The target was a DUF2190 family protein from Micromonosporaceae, or possibly one domain of it. Its binding site was made of loops, and the binder was a helical minibinder of 83 residues. All structures and outcomes here were computed, with no experiment behind any of them.

Target sequence: MAKNTVIMWTKSRAMAFTDPAIPQSGDPGRTGQIPAVALTNEDSNGLVTGAEDGTFNLSVKGVDGSGNQAVADGDILYYVDADTPKLSKKTTGVRFGYARAAVSSGATTVIPVEVGY

Starting binder: SLMGVISVSREFVEAVESGQASEAEIDEKADEIARLIVEMKLAGEYPLLSESDKSYLRNGLQAQHDGDYEAAAEHLRRFLAAH

The predicted pose of the binder on its target:
């Protein structure tokens, strides 16, 4: 079980992530347009067990496509491959899920994130 | 494909050993290797690699991520020697 779990998933499967390339347990990721959180490190076949729902503590940055932007509970989060952290309000990313707590404008904060939509 | 991973790995090693490539150029080649490995995973081709090949590629990319380009090149050289 990923140590950052807040609300347990109900839907998981073996998957390879498009990003990140080498996922570790607890990491957010995606397979194409499908968001997930890795529950495991990669097995010998390059697959993780990915949760496609549930709520996990994940790092989120208070930015959007125009600059610093606070995140509110219930805001849509997007996954941007090139960013660290990956999750923010930048709509150029792959839709990931929902923030379940606030992030101050420009800040990076670990918050509960609901995976999927 | 494996052939793509081999080709870009060779380019990476040559870039590091030349001393002429910028860090940005070397990092771009590592990003390409990672992308090709992901493509192999998505296509179901990654399990066909030997465990040593997987280890060389993984350790090479990790070393590059850590900024140790000489170590990264050595791991990829070992991968290339198997091919």

In the starting model, the binder's helix 2 laid Val38 against target Thr18 and Ala21, while its Lys41 reached target Ala21, Glu42 and Gly46. The binder's following loop put Tyr46 and Pro47 by target Asn45, and helix 3 set Lys54 against target Ser44 and Leu61 against target Ile22. Every mutation below was made on the binder and compared with the working design, meaning the best one up to that point.

The first round was Lys54→Asp, which was predicted to bind more loosely than the starting design. The lysine had rested on target Ser44 and hydrogen bonded to its backbone, and with aspartate the model found no reliable placement for the binder. Aspartate probably lacked the reach, and it brought negative charge toward a target loop that already carried Glu42 and Asp43.

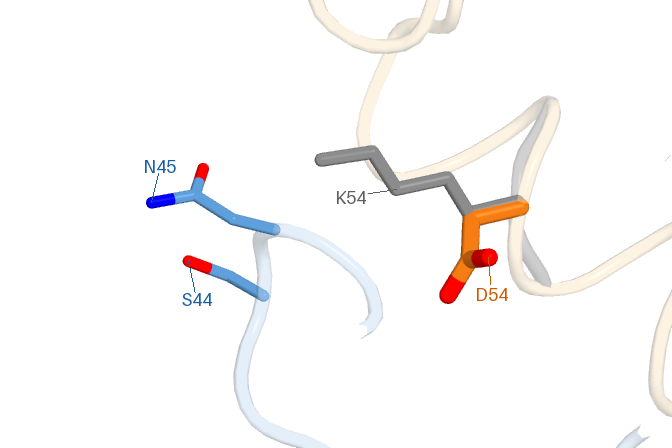
Lys54→Asp laid onto the earlier pose near target Ser44 and Asn45, with the old side chain gray, the new one orange and target residues blue. Here and below, any dashes link polar atoms that lie close in one sampled model; the discussion ignores those that don't recur across predictions.

For Ala34→Ile, in helix 2, the model expected binding to fall. The alanine had only grazed target Ala21, and the isoleucine variant gave no convincing complex. A bulky, branched side chain may have crowded the approach to that loop, though so faint an original contact left the cause uncertain.

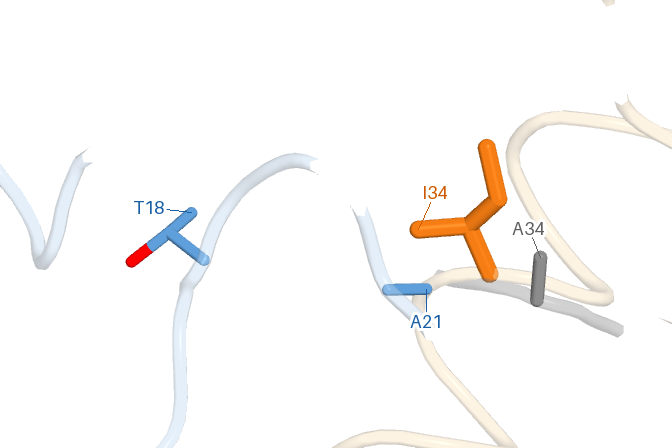
Ala34→Ile with target Thr18 and Ala21.

With Lys41→Asp, the binder was expected to hold the target less avidly. Lys41 had made a salt bridge with target Glu42, hydrogen bonded to the backbone of Ala21 and leaned on Gly46. The variant could not be docked with confidence, plausibly because aspartate donates no side-chain hydrogen bond and would face the glutamate with a like charge.

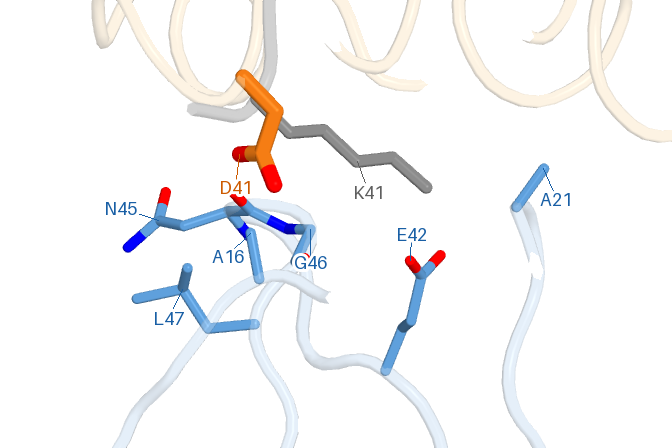
Lys41→Asp laid onto the earlier pose, with target residues including Ala21, Glu42 and Gly46.

Lys41→His was flagged as a possible affinity loss, and it also left the binding mode unresolved. Histidine can donate a hydrogen bond, but it is shorter than lysine and mostly uncharged at neutral pH. Removing the repulsion was apparently not enough, which suggested that linking target Ala21 and Glu42 took a long, positive side chain.

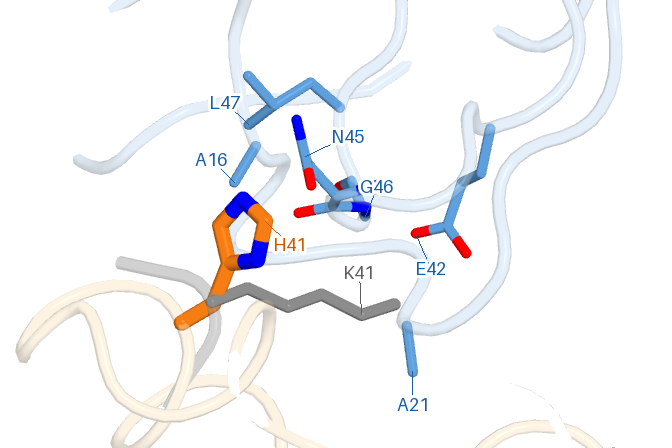
Lys41→His laid onto the earlier pose, with target residues including Ala21, Glu42 and Gly46.

His65→Tyr, in helix 3, was predicted to benefit binding, and it became the working design. The histidine had made no lasting contact with the target, whereas the tyrosine packed against target Ile22. The larger ring probably helped by reaching and covering some of that hydrophobic side chain.

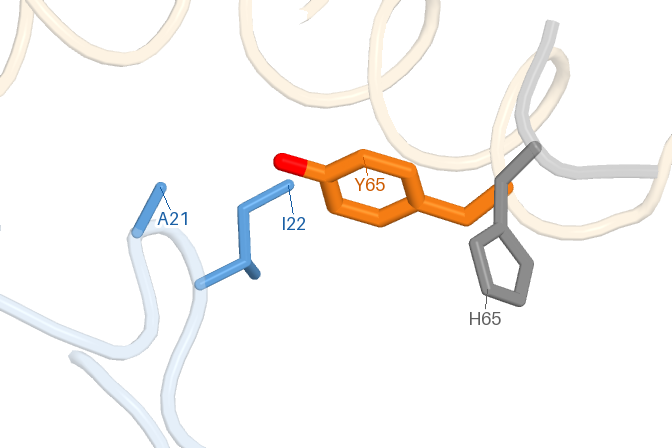
His65→Tyr with target Ala21 and Ile22.

Ile26→Leu came out as likely to bind far more loosely than the working design. Ile26, in helix 2, had no persistent target contact, yet the leucine variant had no dependable bound arrangement. The contacts did not explain this. Leucine branches differently and might have disturbed the binder's own packing, but that was only a guess.

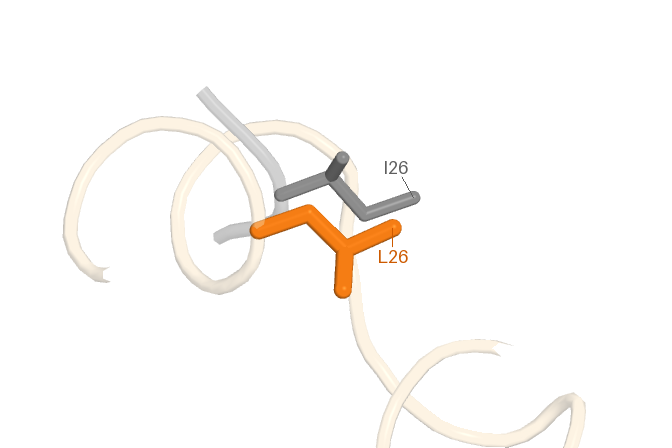
Ile26→Leu, with no target residue close enough to draw.

For Val38→Trp, the model expected binding to rise sharply, and the mutation was carried forward alongside Tyr65. Valine had sat on target Thr18 and Ala21. Tryptophan lay along target Ala16, Phe17 and Thr18 instead, and the whole binder shifted on the site.

In the new position, binder Ile37 packed against target Ile22, binder Lys41 added a hydrogen bond to the backbone of target Gly46, and binder Tyr46 formed one with target Glu42. In exchange, binder Leu42 left target Ala16, Pro47 left target Asn45, and Lys54 gave up its bond to target Ser44. The benefit may have come as much from this reseating as from the indole ring's own contacts.

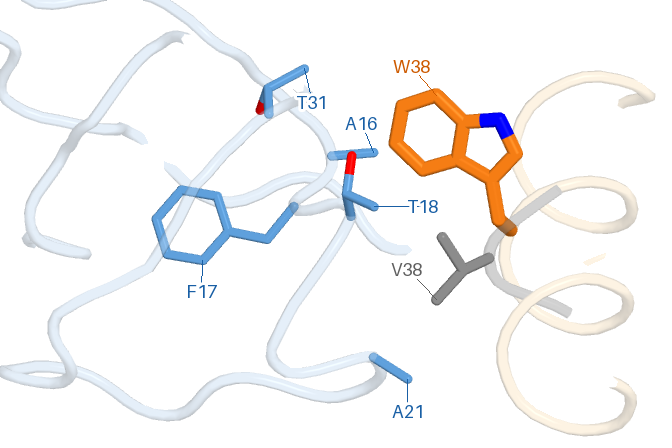
Val38→Trp with target residues including Ala16, Phe17, Thr18 and Ala21.

With Ile37→Ala, the binder was expected to hold the target much less avidly. Ile37 had been packing on target Ile22, and trimming it to a methyl group left the model unable to settle on a complex. That fitted the idea that this hydrophobic contact helped support the shifted position.

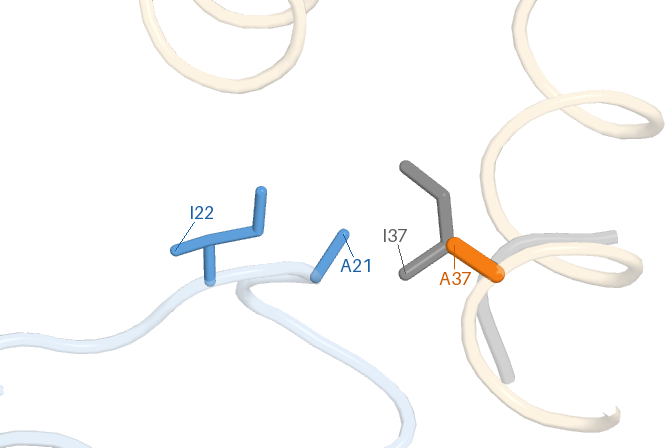
Ile37→Ala with target Ala21 and Ile22.

Glu32→Asp, in helix 2, was flagged as a possible affinity gain and joined the working design. The mutation kept the negative charge and shortened the side chain by one methylene. Neither residue touched the target consistently, so the contacts offered no explanation, and any effect was presumably indirect.

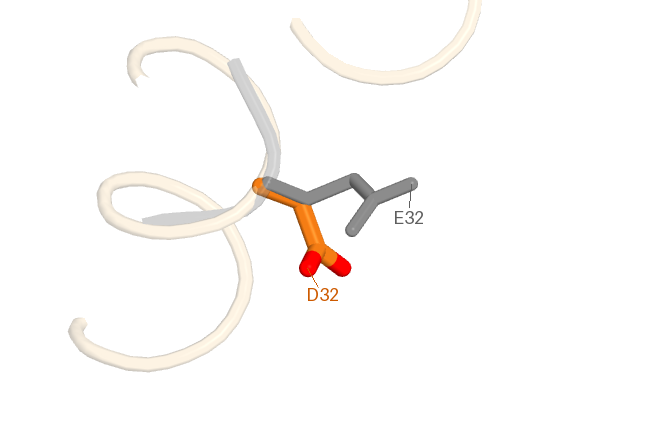
Glu32→Asp, with no target residue close enough to draw.

Trp38→His was predicted to be strongly detrimental to binding. In the current working design, the tryptophan only brushed target Ala16, Phe17 and Thr18. Histidine packed on Ala16 and hydrogen bonded to the backbone of Phe17, while binder Ile37 picked up target Ala21 and binder Lys41 picked up target Ala16.

Those new contacts made the drop hard to explain directly. Since both valine and histidine fared worse here, tryptophan's bulk may have been what held the binder at a favorable angle. An added hydrogen bond was clearly no guarantee of a better prediction.

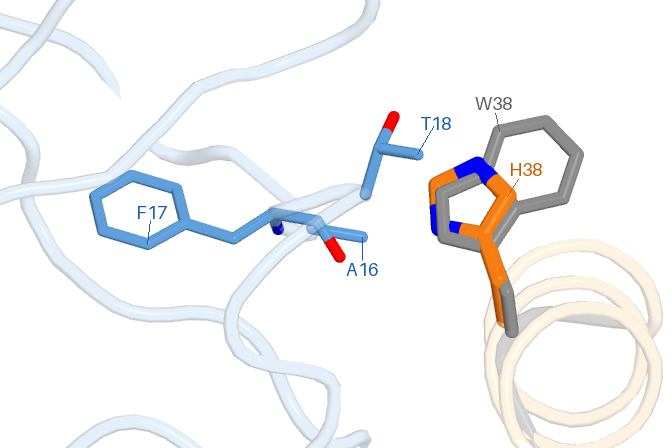
Trp38→His with target Ala16, Phe17 and Thr18.

Lys41→Leu was predicted to leave the binder far looser than the working design. By then, the lysine bonded to the backbones of target Ala21 and Gly46 as well as pairing with Glu42. Leucine could offer packing but none of those polar interactions, and no credible complex emerged. As with aspartate and histidine, the likely problem was the loss of a positive group on a long arm.

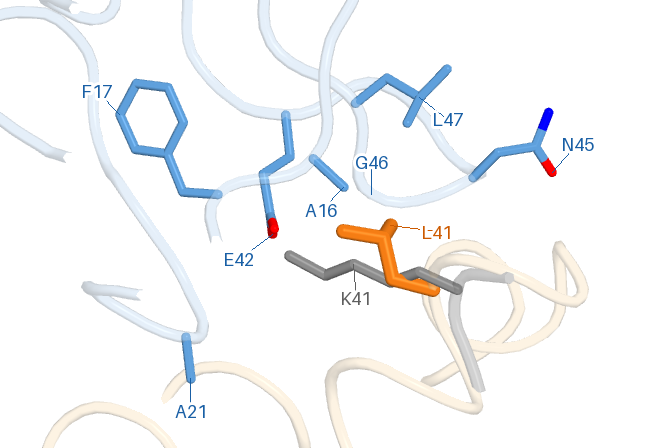
Lys41→Leu laid onto the earlier pose, with target residues including Ala21, Glu42 and Gly46.

For Tyr46→Glu, in the binder's loop, the model expected binding to fall steeply. The tyrosine had hydrogen bonded to target Glu42 and lain against Glu42, Asn45 and Gly46. With glutamate, the binder's placement became uncertain. The mutation removed both the ring and the hydrogen bond donor, and it probably set one carboxylate against another.

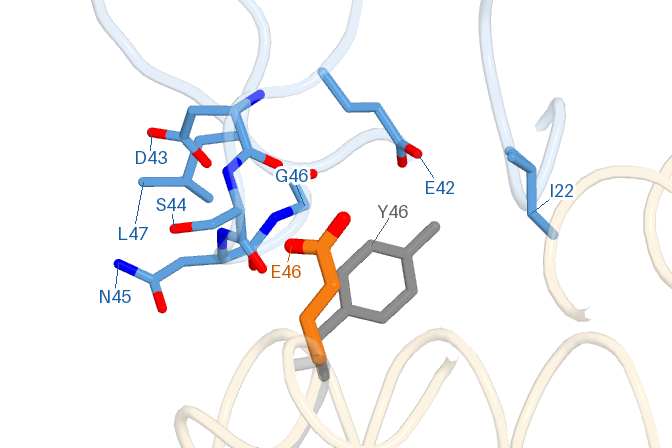
Tyr46→Glu laid onto the earlier pose, with target residues including Glu42, Asn45 and Gly46.

With Tyr65→His, a return to the starting residue, the binder was expected to hold the target far less avidly. Tyr65 had changed partners since its introduction, and now hydrogen bonded to target Asp19 while packing on Asp19, Asp81 and Ala82. Histidine stayed against Ala82 and bonded to the backbone of Asp81, and binder Ile37 gained a contact with target Ala21, but the link to Asp19 was gone. Tyrosine's length and hydroxyl seemed to let it span two target loops in a way histidine could not.

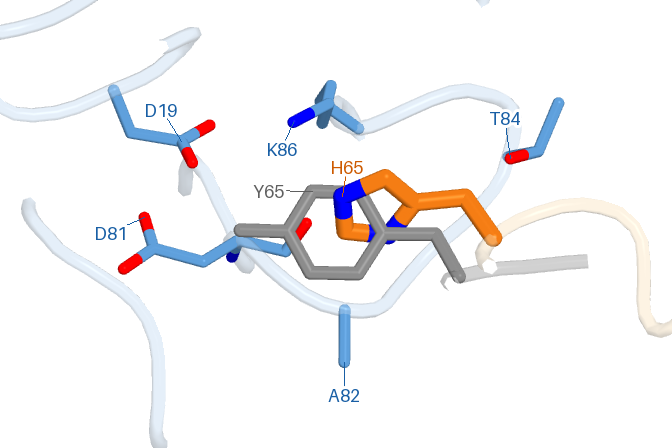
Tyr65→His with target residues including Asp19, Asp81 and Ala82.

Tyr46→Pro was flagged as a possible large affinity loss. Tyrosine's contacts with target Glu42, Asn45 and Gly46 gave way to a glancing touch on Ser44. The binder also moved on the site, and its Lys41 lost the hydrogen bond to the backbone of target Gly46. Proline had neither the ring nor the hydroxyl, and its constrained backbone may have reshaped the binder's loop as well.

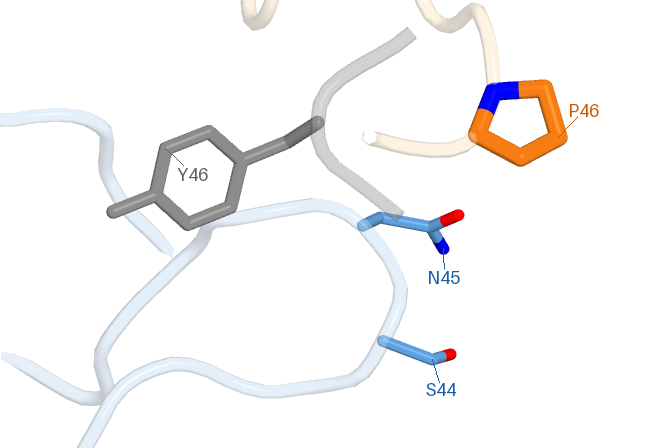
Tyr46→Pro, with the old binder laid onto the new pose, near target Ser44 and Asn45.

Tyr46→Phe was predicted to be highly detrimental to binding. The ring still packed on target Glu42, Asn45 and Gly46, and binder Leu57 gained a contact with target Ile22. However, the hydrogen bond to Glu42 disappeared, as did the one from binder Lys41 to target Gly46. Because phenylalanine differs from tyrosine only by the hydroxyl, this round gave the clearest evidence that the hydroxyl mattered. The glutamate and proline results fitted that reading.

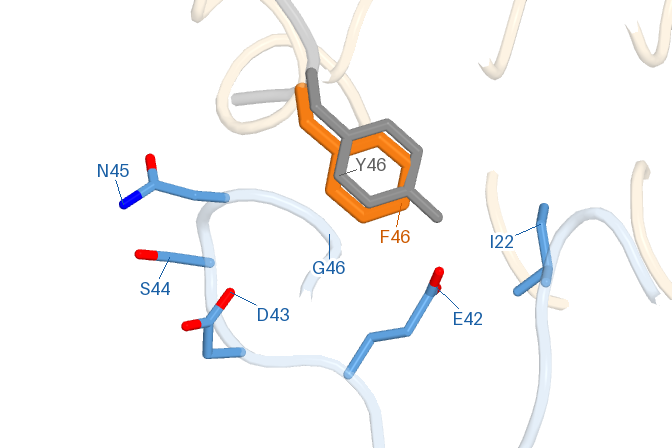
Tyr46→Phe with target residues including Ile22, Glu42, Asn45 and Gly46.

Arg58→Val, in helix 3, came out as likely to bind far more loosely than the working design. The arginine had lain against target Ile22 and Gln24 without a salt bridge, so its long side chain seemed to serve as a packing surface. The valine variant produced no trustworthy complex. Valine was probably too short to cover those residues, and its branching also suits a helix less well.

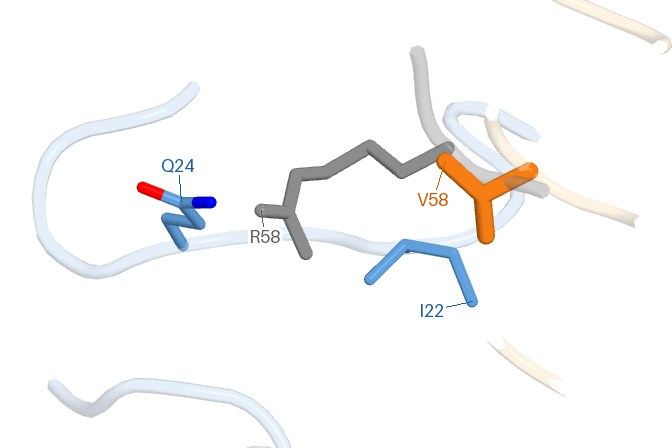
Arg58→Val with target Ile22 and Gln24.

The best design overall carried Glu32→Asp + Val38→Trp + His65→Tyr. It was predicted to bind far better than the starting design, and its interface was modelled with confidence.

Final binder: SLMGVISVSREFVEAVESGQASEAEIDEKADDIARLIWEMKLAGEYPLLSESDKSYLRNGLQAQYDGDYEAAAEHLRRFLAAH

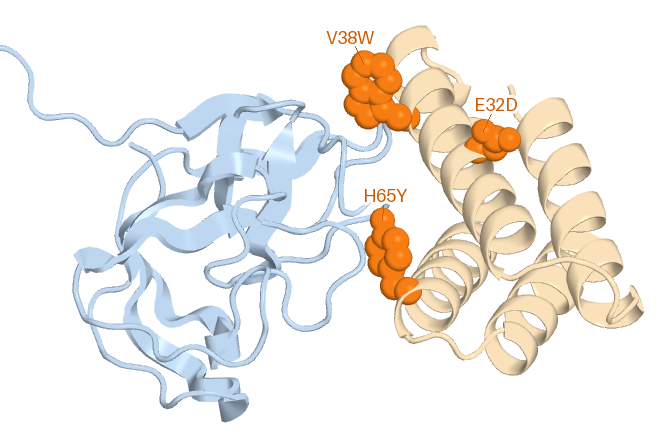
The whole final complex, with the target pale blue, the binder pale orange and the side chains that differ from the start shown as orange spheres.

Taken together, the predictions favored a binder that met the target's acidic loop residues with long hydrogen bond donors. That meant lysine at binder position 41, for target Glu42 and the backbones of Ala21 and Gly46. It also meant tyrosine at 46, for target Glu42, and tyrosine at 65, for target Asp19 and the neighboring Asp81 and Ala82. Binder Gln62 and Asp66 hydrogen bonded to target Thr84 in the final model, though neither was tested by mutation.

The predictions also favored covering target Ile22, with a sizeable hydrophobic residue at binder position 37 and a long side chain at 58. Binder Lys54 ended up against Ile22 too. Tryptophan was the best residue tried at 38, even though its final contacts were light, and aspartate was preferred at 32 for no visible reason.

The changes the predictions argued against were acidic residues at 41, 46 or 54, loss of the positive charge at 41 or the hydroxyl at 46, and smaller side chains at 37, 38, 58 or 65. Isoleucine at 34 and leucine at 26 were also disfavored, so even positions with little or no target contact could not be assumed safe to change.